Scientist: What is the starting design, and how does it sit on its target?

Colleague: It is a nanobody against a bacterial ABM domain-containing protein. Every structure and binding outcome here comes from prediction, with nothing measured.

Scientist: These are the sequences, each numbered sequentially, without an antibody numbering scheme.

Target: MSTVKSAERHIICEVRGQAAHRARVEELLLELVGPARAEAGCLYYDLYQQSDEPDTFYIVDGWASAEAVAEHAEHPNVTKVVERLLPLLEVPLKVTTSNRVSDPA

Starting nanobody: QVQLQESGGGLVQPGGSLRLSCAASGFTIRDYAMSWVRQAPGEGREWVSSIVVKLDYKYYAKSVKGRFTIARDNVKNTLYLLMDSLKSDDTAVYYCAKSDGGYMWQYDSWGQGTQVTVSS

In silico complex, binder last:
Amino acid sequence: MSTVKSAERHIICEVRGQAAHRARVEELLLELVGPARAEAGCLYYDLYQQSDEPDTFYIVDGWASAEAVAEHAEHPNVTKVVERLLPLLEVPLKVTTSNRVSDPA
Amino acid sequence: QVQLQESGGGLVQPGGSLRLSCAASGFTIRDYAMSWVRQAPGEGREWVSSIVVKLDYKYYAKSVKGRFTIARDNVKNTLYLLMDSLKSDDTAVYYCAKSDGGYMWQYDSWGQGTQVTVSS
Repeated sequence: MSTVKSAERHIICEVRGQAAHRARVEELLLELVGPARAEAGCLYYDLYQQSDEPDTFYIVDGWASAEAVAEHAEHPNVTKVVERLLPLLEVPLKVTTSNRVSDPA
Repeated sequence: QVQLQESGGGLVQPGGSLRLSCAASGFTIRDYAMSWVRQAPGEGREWVSSIVVKLDYKYYAKSVKGRFTIARDNVKNTLYLLMDSLKSDDTAVYYCAKSDGGYMWQYDSWGQGTQVTVSS
């Protein structure tokens, strides 16, 4: 029997904005949070700003399955926001996919 | 079948120039983000430059900004890295990489690399 933990996918997305565009980058990223949390298979979806480098943001999100991640990545809202985001970034988006090792709290 | 083949590396003196090429087959580069990544001996891989080809958004690591230019030829399906003002610290194997779906999520294909050596 496969565990819920083994099917999950957890993502950290690093978003480095250009200094002149910090507020707009935050605004665009916030547009993702509500809709993402409403998607089937979303376990959590949270936006953070790095304390020491405030032009840098992290999205930390968890999904019940690889299929849920794929559906999220192809969602029209996500693709539209990302297209508006790209010209405002200092570097490309960096996406890291992880597996849960610890049990849920 | 996706393939990436880098070329154009070689031995060059400090201050010199090189043009690297990455011939792509099995996909159309216009639909993806394409990147150059390098690895010096004994070091981890270091991101150098990327282009979101369809939108022509170009990005550079701070260590190369102003010296390197990423370019492409959509007809030849080929990515380029124009390297000027080369320094010994630029000595590395240079790899071409293809992202998934267009926005630099993760690299899903790599070339075999081309050696650039900058020495006097």

Which parts meet?

Colleague: The site spans a helical stretch of the target carrying E83, L86 and P87, the loop from L89 to L93, and the following strand. In the binder's CDR2, V52 rests on target L86, and Y57 on L86 and P87. Binder Y59 hydrogen-bonds to the L86 backbone and lies against L89, V91 and P92. From the framework, W47 meets target V91 and P92, while K65 forms a salt bridge with E90. In CDR3, Y103 touches target V82, E83 and L86 and hydrogen-bonds to E83.

Scientist: Taking that as the template, our best design so far, what does G102F in CDR3 do?

Colleague: The modelled interface improves, and this mutant becomes the template. Neither glycine nor phenylalanine holds a steady target contact here. Binder Y103, however, leaves target E83 and gains a hydrogen bond to the backbone of A73. Replacing a flexible glycine may help indirectly, by changing how the loop sits.

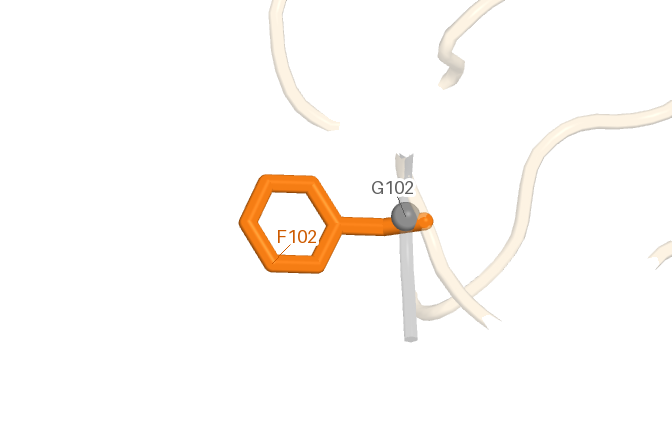
G102F, with no target residue near enough to draw; close-ups show the old side chain in gray, the new in orange and target residues in blue. Dashes in these pictures mark polar contacts in a single prediction; the text follows the consensus of the predictions, so the two can differ.

Scientist: What about Y59F in CDR2?

Colleague: Computed binding is about the same, so the template keeps tyrosine. Removing the hydroxyl removes the hydrogen bond to the target's L86 backbone, but the ring still covers L89, V91 and P92 and also rests on L86. That suggests the ring's packing matters more than the hydrogen bond.

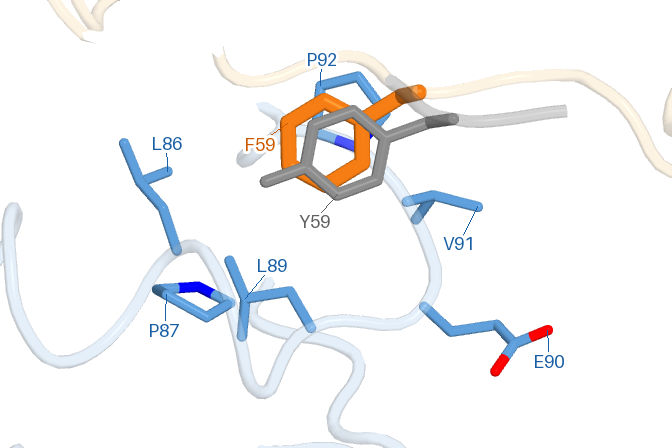
Y59F with target L86, P87 and L89 through P92.

Scientist: And S50D, at the start of CDR2?

Colleague: It is a poorer predicted binder, and serine stays. Serine only grazes target P92, whereas aspartate sits against it. The closer contact puts a carboxylate beside a nonpolar ring, which probably offers little compensation for the water the charge must shed.

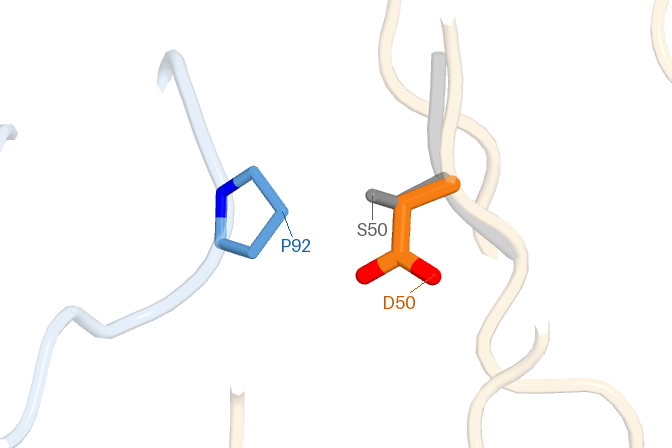
S50D beside target P92.

Scientist: How does Y59E fare?

Colleague: Computed binding goes down sharply, and the swap is dropped. Tyrosine lies across target L89, V91 and P92, but the glutamate mutant cannot be placed reliably, so its contacts are unknown. A flexible, charged side chain is presumably a poor substitute for a ring on this hydrophobic patch.

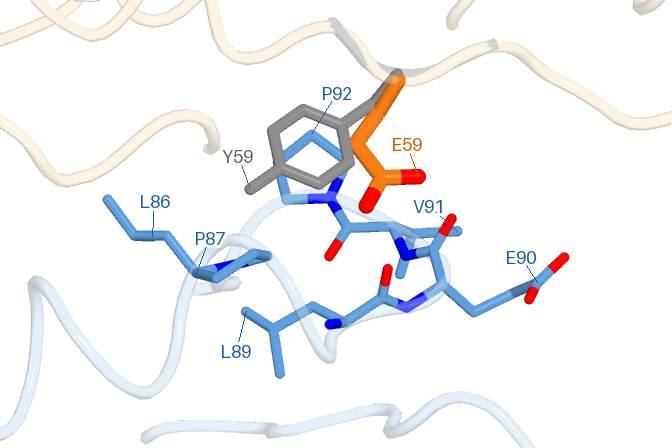
Y59E laid onto the template's pose, with target L86, P87 and L89 through P92.

Scientist: What happens with Y57N, also in CDR2?

Colleague: The modelled interface holds roughly level, and the template is unchanged. Asparagine keeps tyrosine's contact with target L86 but loses P87, while binder L55 settles against target E83. These changes may offset each other, and a large ring seems unnecessary at this position.

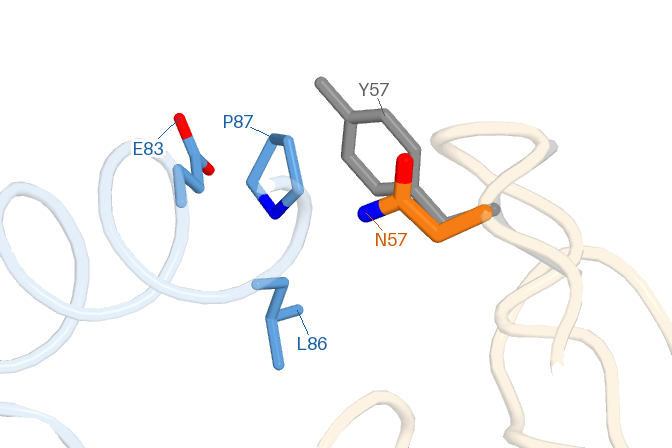
Y57N with target E83, L86 and P87.

Scientist: Suppose CDR2 takes V52F?

Colleague: The modelled interface deteriorates, so valine remains. Phenylalanine meets target L86 just as valine does, finding no new partner, and in CDR3 binder M104 loses its contact with target V95. The extra bulk may disturb the fit beyond its own position.

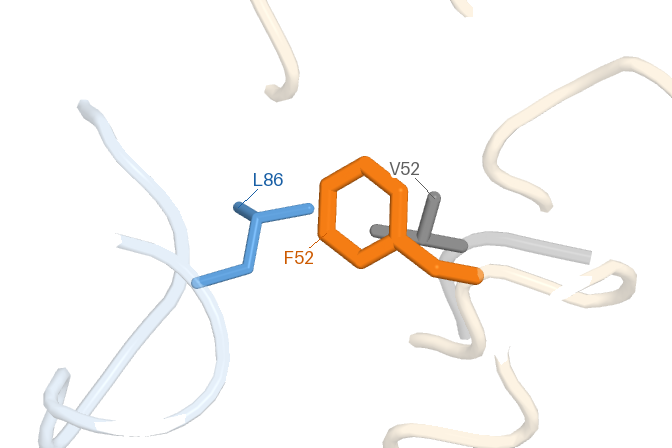
V52F beside target L86.

Scientist: What does L55R do in that same loop?

Colleague: Computed binding goes down, and leucine is retained. In this template leucine just brushes target E83 and L86, while arginine forms a salt bridge with E83. The contacts alone don't explain the decline, though a salt bridge need not repay the cost of desolvating its charges and ordering a long side chain.

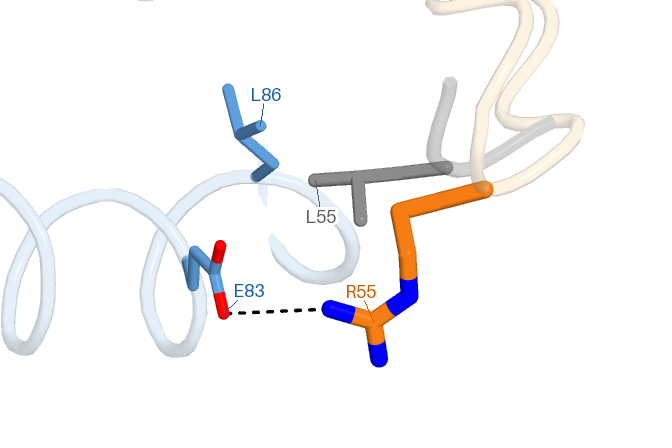
L55R with target E83 and L86.

Scientist: And removing a side chain, with S50G?

Colleague: This mutant is a poorer predicted binder and is set aside. Serine's light touch on target P92 gives way to no lasting contact. Glycine may leave an empty space there, or loosen the binder's backbone.

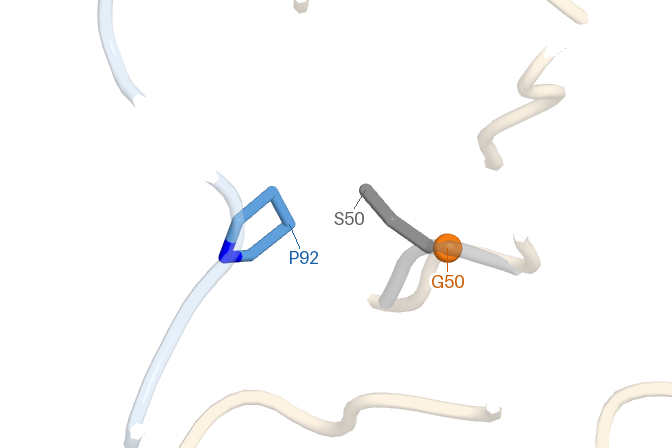
S50G with target P92.

Scientist: How does Y59H compare with the template?

Colleague: It is a far poorer predicted binder, so tyrosine stays. No dependable pose emerges to compare with tyrosine's hold on the target's L86 backbone and adjoining loop. Histidine is aromatic, but smaller and more polar than tyrosine or phenylalanine, so aromaticity alone appears insufficient.

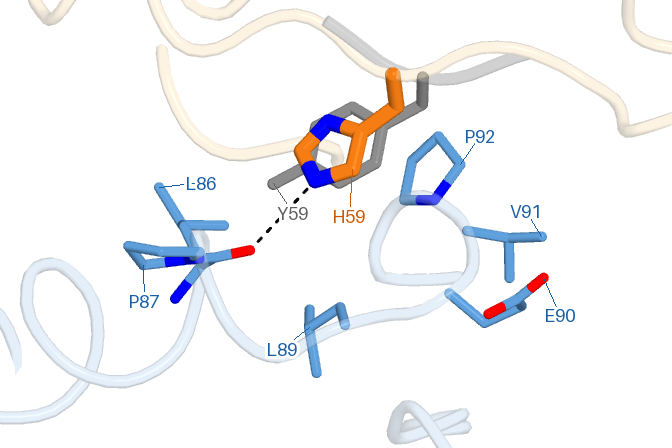
Y59H with target L86, P87 and L89 through P92.

Scientist: What comes of Y57V?

Colleague: Computed binding goes up, and the template now carries G102F+Y57V. Valine keeps the contact with target P87 and gives up L86. Around it, binder K54 gains a salt bridge with target E83, binder L55 leans on E83, and binder Y59 reaches target E90. Binder Q106 loses its contact with target V95 and its hydrogen bond to T97. A compact side chain plausibly lets CDR2 settle more snugly against the helix, outweighing those losses.

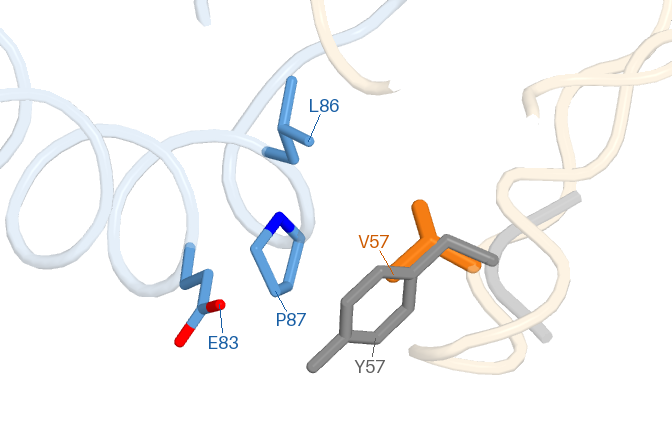
Y57V with target E83, L86 and P87.

Scientist: On that template, what about L55Y?

Colleague: The modelled interface deteriorates, and the swap is not kept. Leucine now rests on target E83; tyrosine touches both E83 and L86, and binder V57 also reaches L86. But the salt bridge from binder K54 to target E83 disappears, which may cost more than the added packing returns.

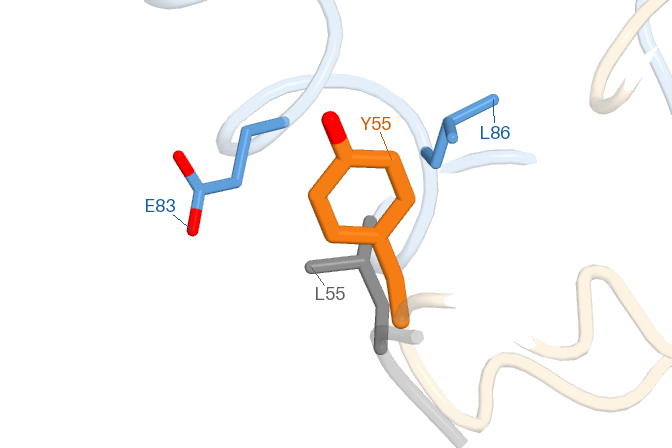
L55Y with target E83 and L86.

Scientist: What is the result for Y59M?

Colleague: Computed binding falls steeply, leaving the template as it is. Methionine still touches target L89, V91 and P92, but loses the E90 contact and the hydrogen bond to the L86 backbone. Binder K54 also loses its salt bridge with target E83. Since phenylalanine manages without that hydrogen bond in the earlier template, the likelier problem is the absence of a broad, rigid ring.

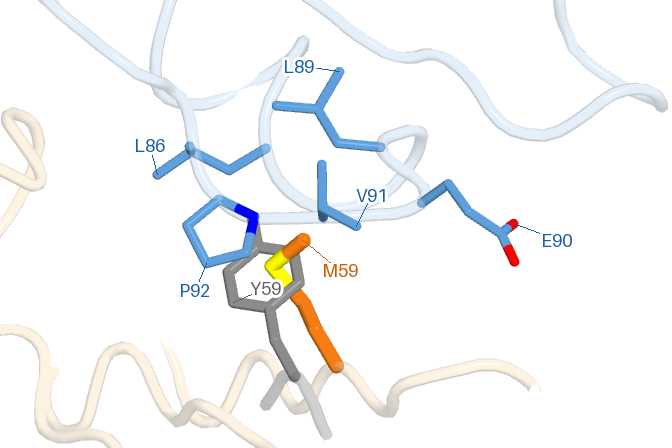
Y59M with target L86 and L89 through P92.

Scientist: And V57L, which adds a carbon?

Colleague: That gives a poorer predicted binder, so valine stays. Leucine reaches target L86 as well as the P87 that valine touches, and no lost contact accounts for the result. Perhaps valine's short, branched shape fits more easily against the helix.

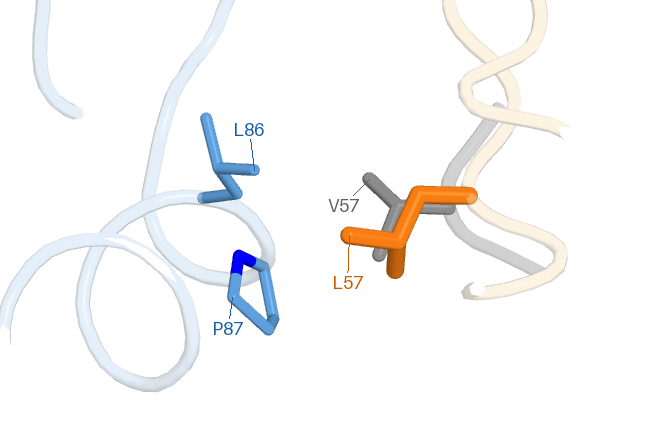
V57L with target L86 and P87.

Scientist: How does S50M turn out?

Colleague: The modelled interface improves, making G102F+Y57V+S50M the template. Methionine lies against target P92, which serine hardly reaches, and the binder shifts its pose. Binder F102 now meets target A73 and V95, and binder V57 meets target L86, while binder Y103 leaves target V82. A flexible, nonpolar side chain suits the proline ring, though some of the benefit may come from the repositioning.

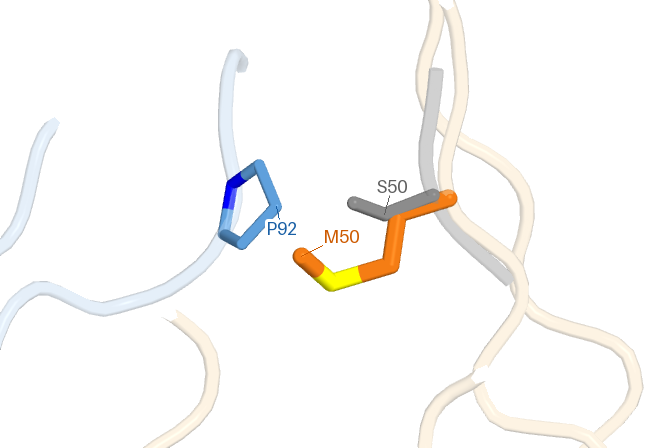
S50M beside target P92.

Scientist: What if that position takes a ring, with M50Y?

Colleague: The modelled interface deteriorates badly, and methionine is kept. Tyrosine also touches target P92, but the pose moves again. Binder F102 loses target A73 and V95, and binder Y103 trades target V95 for L93, while binder W105 picks up V95. The rigid ring seems too bulky to fit without rearranging how CDR3 meets the target.

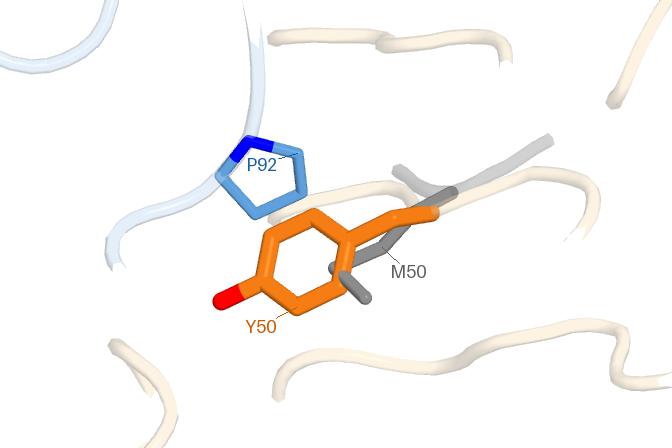
M50Y beside target P92.

Scientist: Back in CDR3, what does F102N do?

Colleague: Computed binding goes down, so phenylalanine remains. In this template its ring rests on target A73 and V95, whereas asparagine finds no stable partner. Those small nonpolar side chains probably favor a large hydrophobic neighbor over a short amide.

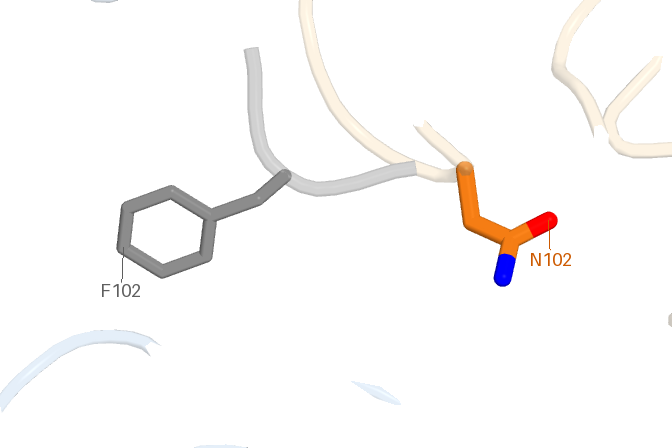
F102N with the old binder laid onto the new pose and no target residue near enough to draw.

Scientist: And Y59K?

Colleague: The mutant is a much poorer predicted binder and is not carried forward. Tyrosine spans target L89 through P92, while with lysine the placement is too uncertain to assign contacts. Although target E90 is nearby, a positive charge appears no more able to replace the ring than a negative one.

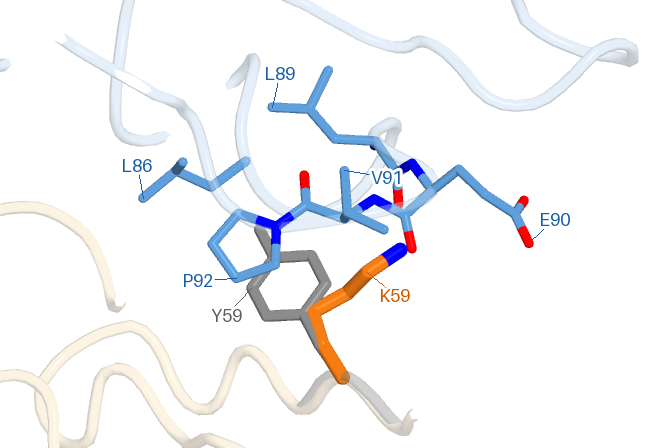
Y59K laid onto the template's pose, with target L86 and L89 through P92.

Scientist: What about M104I in CDR3?

Colleague: The modelled interface deteriorates, and methionine stays. It rests on target P92, whereas isoleucine makes no persistent contact. Binder F102 moves from target A73 and V95 to E83, and binder V57 loses target L86. Isoleucine is shorter and branches near the backbone, so it may both lack the reach and alter the loop's shape.

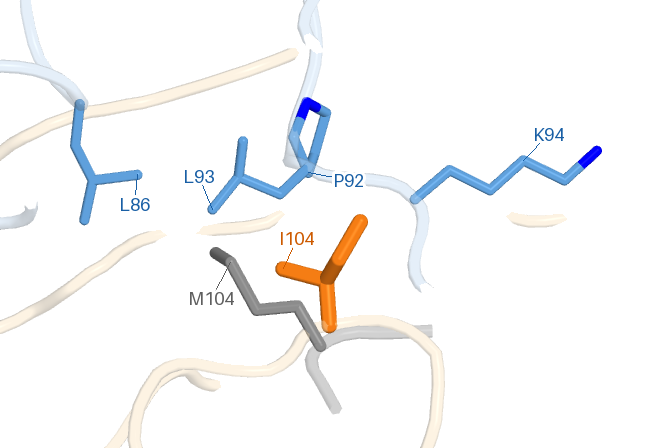
M104I with target L86, P92, L93 and K94.

Scientist: Which design comes out best overall?

Colleague: S50M+Y57V+G102F, a far better predicted binder than the start, with a confidently modelled interface.

Its sequence is: QVQLQESGGGLVQPGGSLRLSCAASGFTIRDYAMSWVRQAPGEGREWVSMIVVKLDVKYYAKSVKGRFTIARDNVKNTLYLLMDSLKSDDTAVYYCAKSDGFYMWQYDSWGQGTQVTVSS

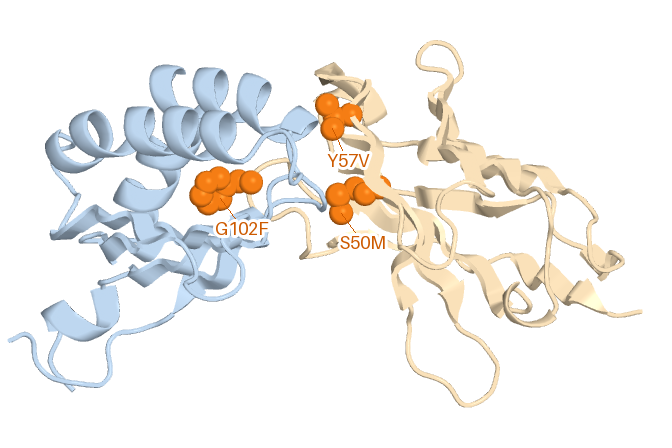
The whole final complex, with the target pale blue, the binder pale orange and side chains that differ from the start as orange spheres.

Scientist: So what does this target want from a binder?

Colleague: The predictions favor well-fitted nonpolar packing around target L86 and P92. Binder W47, M50, Y59, M104 and W105 gather around P92, while binder V52 and V57 cover L86. Position 59 is especially demanding: it calls for tyrosine or phenylalanine, and glutamate, lysine, histidine and methionine all cut computed binding heavily. Flexible methionine is favored at binder positions 50 and 104, compact valine at 52 and 57, leucine at 55, and phenylalanine at 102, facing target A73 and V95.

Polar contacts complete the modelled site. Binder K65 pairs with target E90, binder Y103 hydrogen-bonds to target T97, and binder W105 to the backbone of target P92 and L93, although no swap tests those positions.

Scientist: And what should a designer avoid?

Colleague: In the binder, the predictions disfavor aspartate or glycine at 50, bulky rings at 50, 52 and 55, arginine at 55, and asparagine at 102. Even conservative swaps such as V57L and M104I lower computed binding. An added contact or salt bridge is not enough by itself: the predictions favor side chains whose size and shape let CDR2 and CDR3 sit on the target together.